# Reading a minibinder interface, one side chain at a time

A tryptophan sits in a loop of our target, a DUF1993 domain-containing protein from Pseudomonadota. Its broad ring is the landmark of the site where a 78-residue minibinder is modelled.

Target sequence: MTMSKIARRGIDQMLNALEGVLDKGEKYAKENDIDAAVVTNWRLAPDMLPLTSQVQIASEIAARGLARLARGDIPSFDDLEPSFDAYRARIADVRKIMDGLPADAIDADPDDMVDVPMGDREMTLPRIIFLQNFVLPNVYFHVTAAYLILRNIGVPLGKRDFMAMPN

Starting binder: MISKKSRELLLEQLKRNFPEYYDEILKNIDSLKDGSFPGFDKLSEPQQRYLLSFIEILKGNPSKSSRISDTEAYYFQY

A model of the two together, with the target as the first chain:
């Protein structure tokens, strides 16, 4: 199993889950007369990020993380608009970016170092550790947070919706 | 103007997340400005941003297209 296969399969599953829970969240809001702004701004705790930020970070880490492994240009994103239409468009853009990255470039040199900006400093770590211990856990964390926010509002979600496994 | 269901959800969240300030916030909802209620300056910056955003949505103001969360929140997690 190559780094690109692990990364793409894991991230694709999580983007499928994210799309699915967002679709159910939008449907639930419409059916229950809940304003979209309430949903897009909802947080699990006052010091945790709202739904829009969870979607933004999950999608951006996926695209930017794989682009760093591909040693290509790192994509820039505008701030995510707080709407379900914007969420779908962002996820589609991220998939398009990921699909365009060369697998050979991602797979190369797993023990070589990558420099990752962390605000006003850098984190330097092996490429395989960057994928396994930074990119993937962050994607999982923020997709899980989005799932939990929606469930906390009352959206009828179960773990199967997060797992997004084919039947 | 937000729906009745939306208002109920927001007030439940406010009571859960800011139980000490719930009654004061409700009492002064229309006069609240940047940190005008007692204790606001004791909240963390993310809590302050959340409460201000919450108040705007409760009043029926639309979410803005600019950043909902602080840009530095992405880098808080180093």
């Amino acid at each position: 199993m190559t780094m690109s296969k692990i990364a793409r399969r894991g991230i694709d599953q999580m983007l499928n889950a994210l799309e699915g829970v967002l679709d159910k969240g939008e449907k639930y809001a419409k059916e229950n007369d809940i304003d979209a702004a309430v949903v897009t701004n909802w947080r699990l705790a006052p010091d945790m990020l709202p739904l829009t930020s969870q979607v933004q970070i999950a999608s951006e880490i996926a695209a930017r993380g794989l682009a760093r492994l591909a040693r290509g240009d790192i994509p820039s994103f505008d701030d995510l608009e707080p709407s379900f239409d914007a969420y779908r468009a962002r996820i589609a853009d991220v998939r398009k970016i990921m699909d365009g990255l060369p697998a050979d470039a991602i797979d190369a040199d797993p023990d070589d170092m990558v420099d990752v900006p962390m605000g006003d400093r850098e984190m330097t770590l092996p490429r395989i550790i960057f994928l396994q211990n930074f990119v993937l856990p962050n994607v999982y964390f923020h997709v899980t947070a989005a799932y939990l926010i929606l469930r906390n509002i009352g959206v009828p979600l179960g773990k199967r919706d997060f797992m997004a496994m084919p039947n | 103007m937000i729906s009745k269901k939306s208002r109920e959800l927001l007030l439940e969240q406010l009571k859960r997340n800011f139980p000490e300030y719930y009654d004061e916030i409700l009492k002064n909802i229309d006069s609240l400005k940047d940190g005008s209620f007692p204790g606001f300056d004791k909240l963390s910056e993310p809590q302050q941003r959340y409460l201000l955003s919450f108040i705007e949505i409760l009043k029926g103001n639309p979410s803005k297209s600019s950043r909902i969360s602080d840009t530095e929140a992405y880098y808080f997690q180093y």

Every structure here, and every gain, loss or tie in binding, is computed rather than measured. Each round mutates the reference, meaning the leading design at that point. Mutated residues always belong to the binder, and the partners they touch belong to the target.

## The loop around the target's Trp42, and the binder's tail

Round 1 puts asparagine in place of Gln47, which rests on the target's Pro46, and aspartate in place of Tyr74, which rests on the target's Ile57. The variant is predicted to keep about the affinity of the reference, which stays. Both contacts fade, but the binder's Tyr78 picks up Met48, Leu49 and Gln54, perhaps compensating.

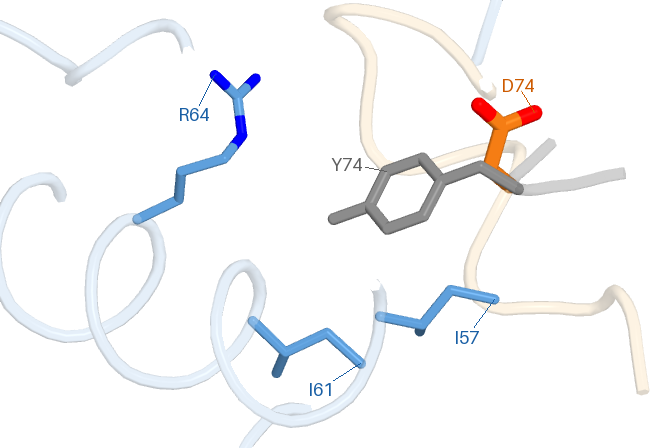
Aspartate in place of Tyr74 near the target's Ile57, Ile61 and Arg64, with the old side chain gray, the new one orange and target residues blue. In every panel, a dashed line is a polar contact in that particular model; the discussion ignores those that don't recur across predictions.

Round 2 tries phenylalanine in place of Asn17, a first-helix residue touching the target's Pro46. Think of this mutation as a predicted upgrade to binding; it becomes the reference. The ring covers the target's Arg43, Leu44, Ala45 and Pro46, probably burying surface that a small amide leaves exposed.

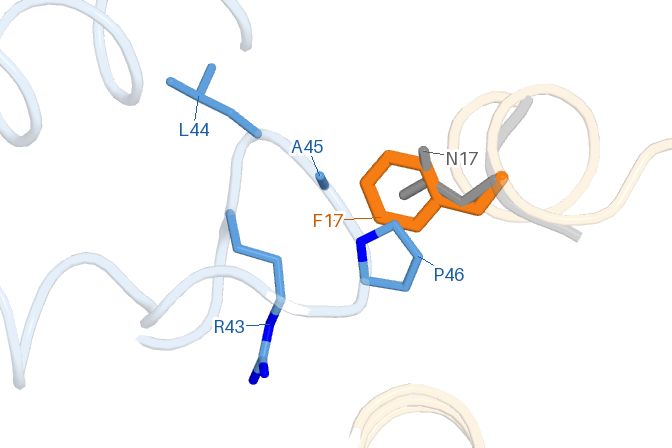
Phenylalanine in place of Asn17, with the target's Arg43, Leu44, Ala45 and Pro46.

Round 3 puts lysine in place of Glu72, a tail residue that forms salt bridges with the target's Arg64 and Arg68 and touches Val116 and Phe134. Against the reference, lysine is predicted to leave binding about unchanged, and it is not kept. It merely grazes Gly119. New contacts elsewhere may offset the lost bridges.

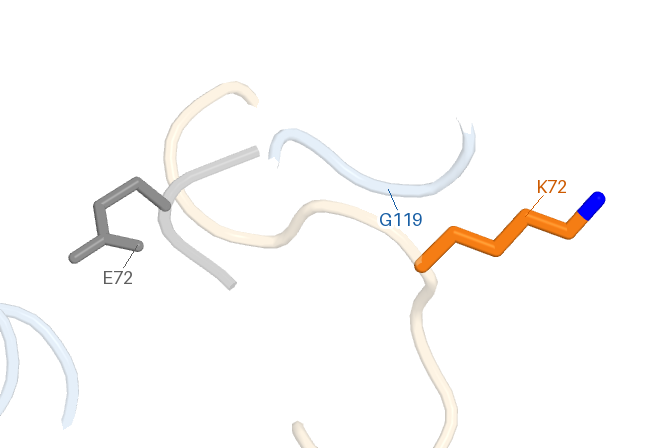
Lysine in place of Glu72, with the target's Gly119 and the old binder laid onto the new pose.

## The first helix and the end of the chain

Round 4 combines asparagine in place of Ser3, which hydrogen-bonds to the target's Asp33 and Asp35, with phenylalanine in place of Gln13, which lies against Trp42 and bonds to the Arg43 backbone. With both in place, the modelled binder falls far short of the reference. The bonds to Asp35 and Arg43 vanish, and the binder's Phe17 loses Arg43. The new ring may crowd its neighbour, though either mutation could be responsible.

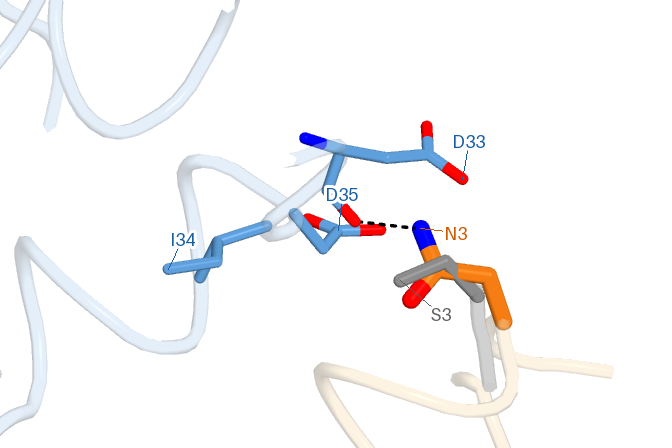
Asparagine in place of Ser3, with the target's Asp33, Ile34 and Asp35.

Round 5 puts phenylalanine in place of both Leu9, which touches the target's Ile34, Trp42 and Ile153, and Leu10, which touches Val38. The variant is predicted to lose affinity and is dropped. The rings reach more target residues, but the binder's Ser3 loses Asp33 and its Ser53 loses Asn41. Extra bulk plausibly shifts the binder.

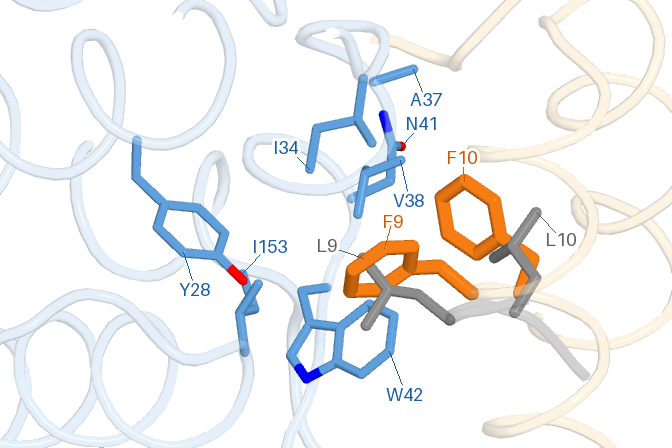
Phenylalanines in place of Leu9 and Leu10, with the target's Ile34, Val38, Trp42 and Ile153.

Round 6 pairs alanine in place of Phe54, which has no steady partner, with phenylalanine in place of the terminal Tyr78, which touches the target's Leu49. Think of the pair as a predicted upgrade, and as our new reference. Ala54 only brushes Asn41, while Phe78 settles against Met48 and Phe141, its backbone bonding to Leu49 and Gln54. The binder's Tyr75 trades the target's Ile57 for Met118 and Phe130. A ring without a hydroxyl may suit these greasy surroundings, but we cannot divide the credit between the mutations.

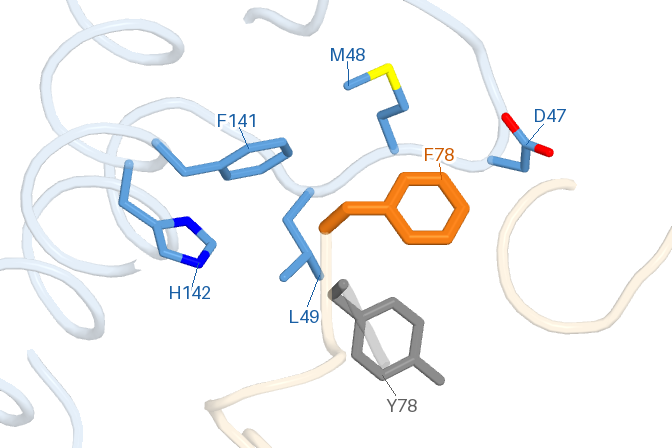
Phenylalanine in place of Tyr78, with the target's Met48, Leu49 and Phe141.

Round 7 tries lysine in place of Gln13, the partner of the target's Trp42 and Arg43, and leucine in place of Ser66, which lacks a steady contact. Against the reference, the pair is predicted to bind about equally, so neither is kept. Lys13 preserves both interactions and bonds to Asn152, while Leu66 reaches Pro50. A slender, polar-tipped chain can apparently do glutamine's job.

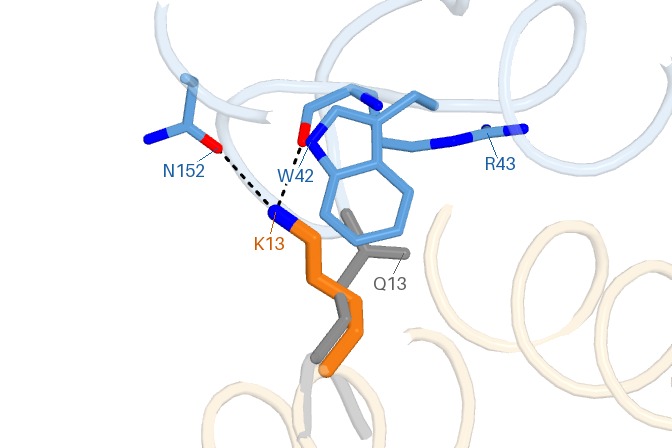
Lysine in place of Gln13, with the target's Trp42, Arg43 and Asn152.

Round 8 removes hydroxyls: alanine in place of Ser6, which hydrogen-bonds to the target's Asp35, and phenylalanine in place of Tyr50, which lies on Arg43 and Pro46. With these in place, the binder is predicted to underperform the reference. Phe50 keeps its partners, whereas Ala6 cannot make serine's bonds and the binder's Leu10 loses Val38. Serine is the likelier loss, although it is not tested alone.

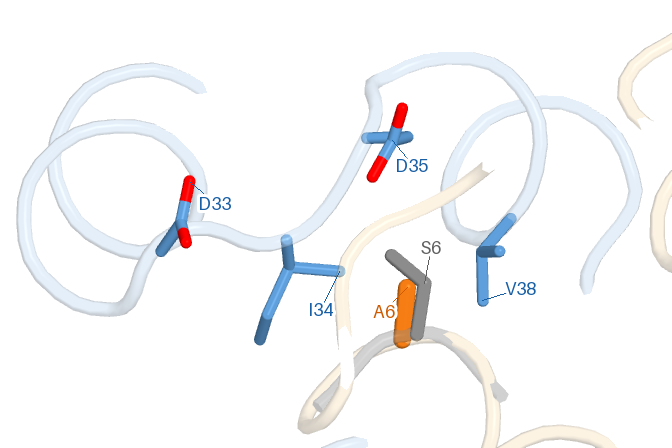
Alanine in place of Ser6, with the target's Asp33, Ile34, Asp35 and Val38.

## The tail and the third helix

Round 9 puts lysine in place of Gln77, which only skims the target's Leu49, Ile57, Phe141 and His142. The variant is expected to keep roughly the same affinity, and the reference stands. Lysine skims the same residues, suggesting that this side chain contributes little.

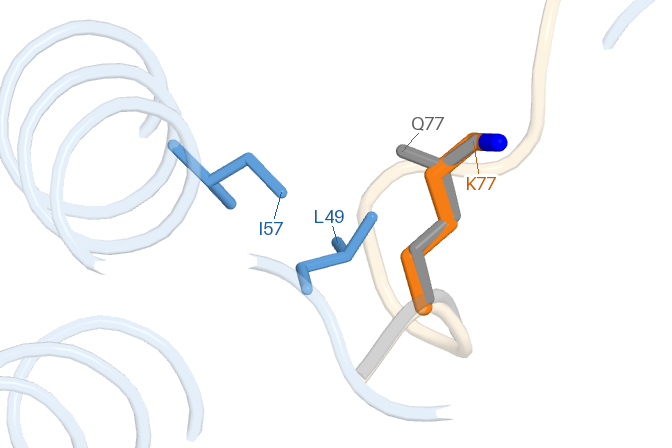
Lysine in place of Gln77, with the target's Leu49 and Ile57.

Round 10 brings tryptophan in place of Gln13, beside the target's Trp42 and Arg43, and phenylalanine in place of Glu72, which bridges to Arg64 and Arg68 and touches Pro117. Think of this pair as a large predicted downgrade. Phe72 lies against the arginines without salt bridges. Trp13 keeps the Arg43 backbone bond but spreads onto Ala45 and Pro46, while the binder's Phe17 loses Arg43 and Leu44. Since round 3 tolerates losing the bridges, crowding at position 13 is the stronger suspect.

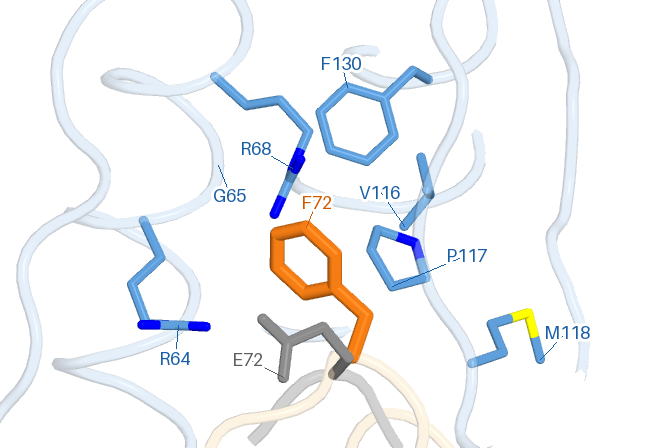
Phenylalanine in place of Glu72, with the target's Arg64, Arg68, Val116 and Pro117.

Round 11 uses isoleucine in place of Arg16, which grazes the target's Trp42 and Asn152, and glutamine in place of Ser53, which hydrogen-bonds to Asn41. Against the reference, predicted binding is about unchanged, and we keep neither. Ile16 finds no steady partner and Gln53 bonds to Arg43 instead, probably an even exchange.

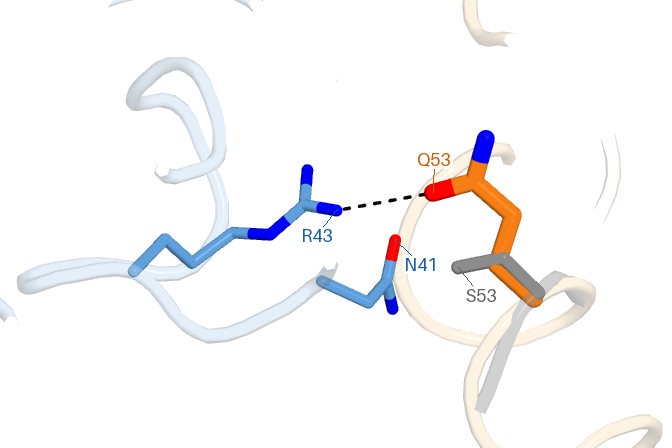
Glutamine in place of Ser53, with the target's Asn41 and Arg43.

Round 12 combines leucine in place of Lys33, which has no lasting target contact, with lysine again in place of the lightly engaged Gln77. With both in place, the modelled binder matches the reference without replacing it. Leu33 stays unengaged, and the Lys77 backbone bonds to the target's His142, to no evident benefit.

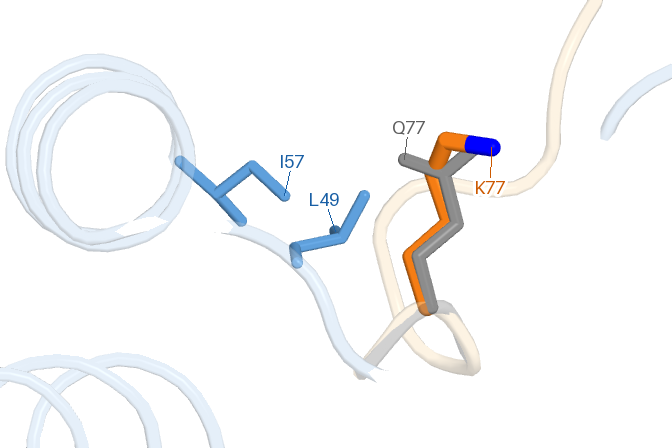
Lysine in place of Gln77, shown with the target's Leu49 and Ile57.

Round 13 tries asparagine in place of Ser65, which brushes the target's Asp79, Leu80 and Pro82, and isoleucine in place of Tyr74, which touches Ile57, Glu60 and Ile61 and hydrogen-bonds to Glu60. The variant is predicted to hold about the same affinity and is set aside. Asn65 bonds to the Leu80 backbone, while Ile74 retains only Ile61. As in round 1, the tyrosine seems replaceable.

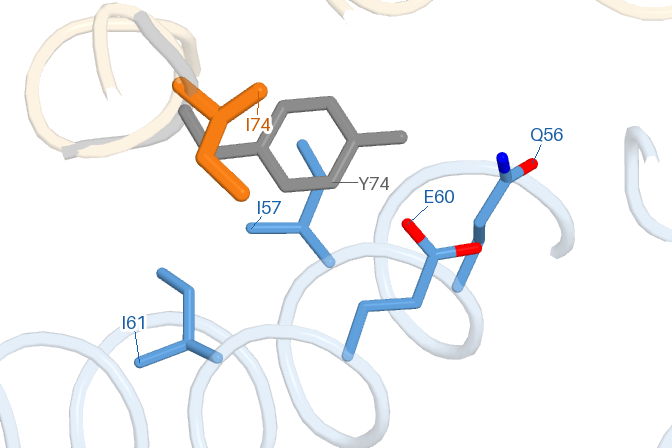
Isoleucine in place of Tyr74, with the target's Ile57, Glu60 and Ile61.

Round 14 puts glutamate in place of the binder's Pro46, a third-helix residue against the target's Asp47. Think of it as neutral for predicted binding; the reference stays. Glutamate adds Leu49 and a salt bridge to Arg43, but such a bridge may only repay the cost of stripping water from its charges.

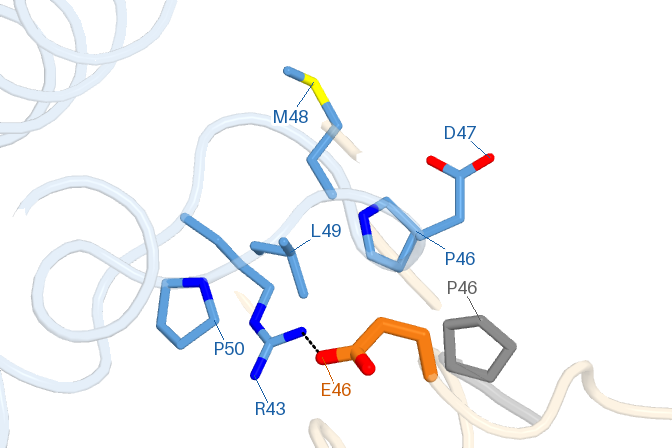
Glutamate in place of the binder's Pro46, with the target's Arg43, Asp47 and Leu49.

Round 15 tests tyrosine in place of Arg67, which now scarcely reaches the target's Asp79. Against the reference, tyrosine is predicted to make little difference, and it is not adopted. It only grazes Leu49, so one marginal contact seems to replace another.

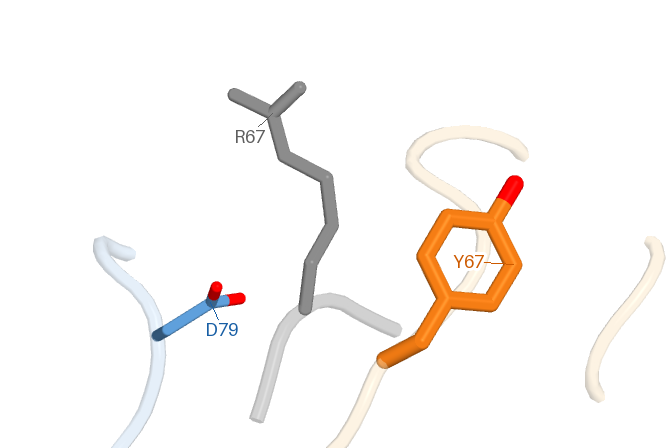
Tyrosine in place of Arg67, with the target's Asp79.

## The patch around the target's Val38 and Trp42

Round 16 puts glutamine in place of Leu9, which touches the target's Ile34, Trp42 and Ile153, and alanine in place of Leu10, which touches Val38. With these in place, the binder is predicted to underperform the reference badly. Gln9 keeps Ile34 and Trp42 and bonds to the Ile153 backbone, but Ala10 loses its contact. The patch probably needs nonpolar cover that an amide and a methyl group cannot supply.

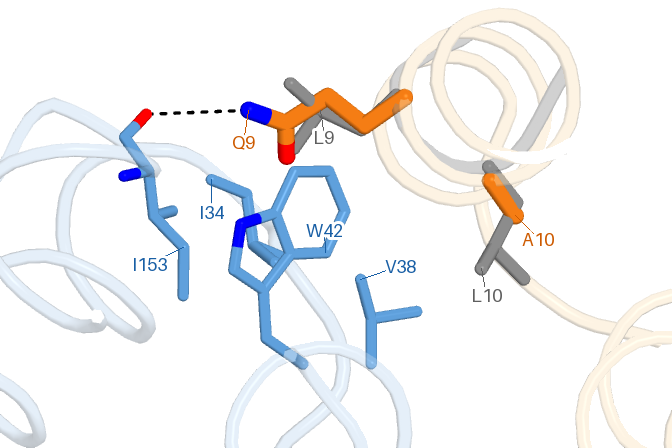
Glutamine in place of Leu9 and alanine in place of Leu10, with the target's Ile34, Val38, Trp42 and Ile153.

Round 17 pairs alanine in place of that same Leu9 with phenylalanine in place of the binder's Ile57, which touches the target's Ala37 and Asn41. The variant is predicted to lose affinity and is dropped. Ala9 reaches only Trp42, Phe57 trades Asn41 for Val38, and the binder's Ile2, Lys5 and Ser53 lose contacts. Both an underfilled patch and the bulkier ring could contribute.

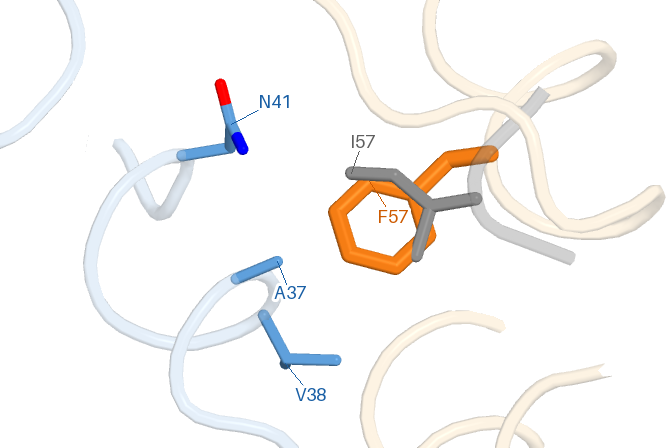
Phenylalanine in place of the binder's Ile57, with the target's Ala37, Val38 and Asn41.

Round 18 tries valine in place of Gln13, against the target's Trp42 and Arg43, and leucine in place of the binder's Pro46, against Asp47. Think of the pair as a predicted downgrade. Leu46 keeps Asp47, but Val13 retains only Trp42, and the binder's Phe17 again loses Arg43. Valine's inability to bond to the Arg43 backbone is a plausible cause, though not an isolated one.

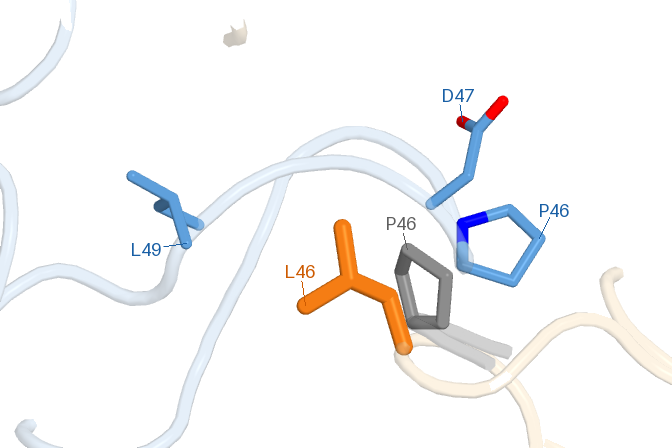
Leucine in place of the binder's Pro46, with the target's Pro46, Asp47 and Leu49.

## The whole interface

The best design is the reference from round 6, carrying Phe17, Ala54 and Phe78. It is predicted to bind far better than the start, with a confidently modelled interface.

Final binder: MISKKSRELLLEQLKRFFPEYYDEILKNIDSLKDGSFPGFDKLSEPQQRYLLSAIEILKGNPSKSSRISDTEAYYFQF

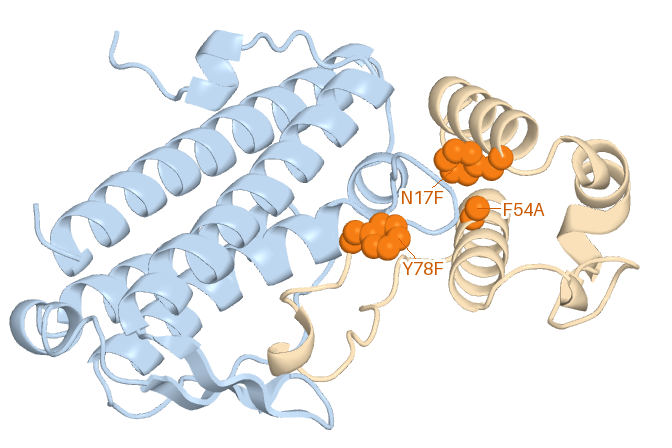
The final complex, with the target pale blue, the binder pale orange and side chains that differ from the start as orange spheres.

The predictions favor an aromatic ring at binder position 17, covering the target's Arg43 through Pro46; this is the only gain traced to a single mutation. They also favor phenylalanine at 78, against the target's Met48 and Phe141, together with alanine at 54.

Along the first helix, they favor leucines at 9 and 10 for the target's Ile34, Val38 and Trp42, serines at 3 and 6 for its Asp33 and Asp35, and glutamine or lysine at 13 to reach its Arg43 backbone. Binder positions 67, 74 and 77 appear more forgiving.

The paired mutations suggest avoiding rings or valine at 13, larger, smaller or polar replacements for the leucines, and loss of the hydroxyl at 6. Extra contacts alone do not ensure better predicted binding, especially when a new side chain displaces its neighbours.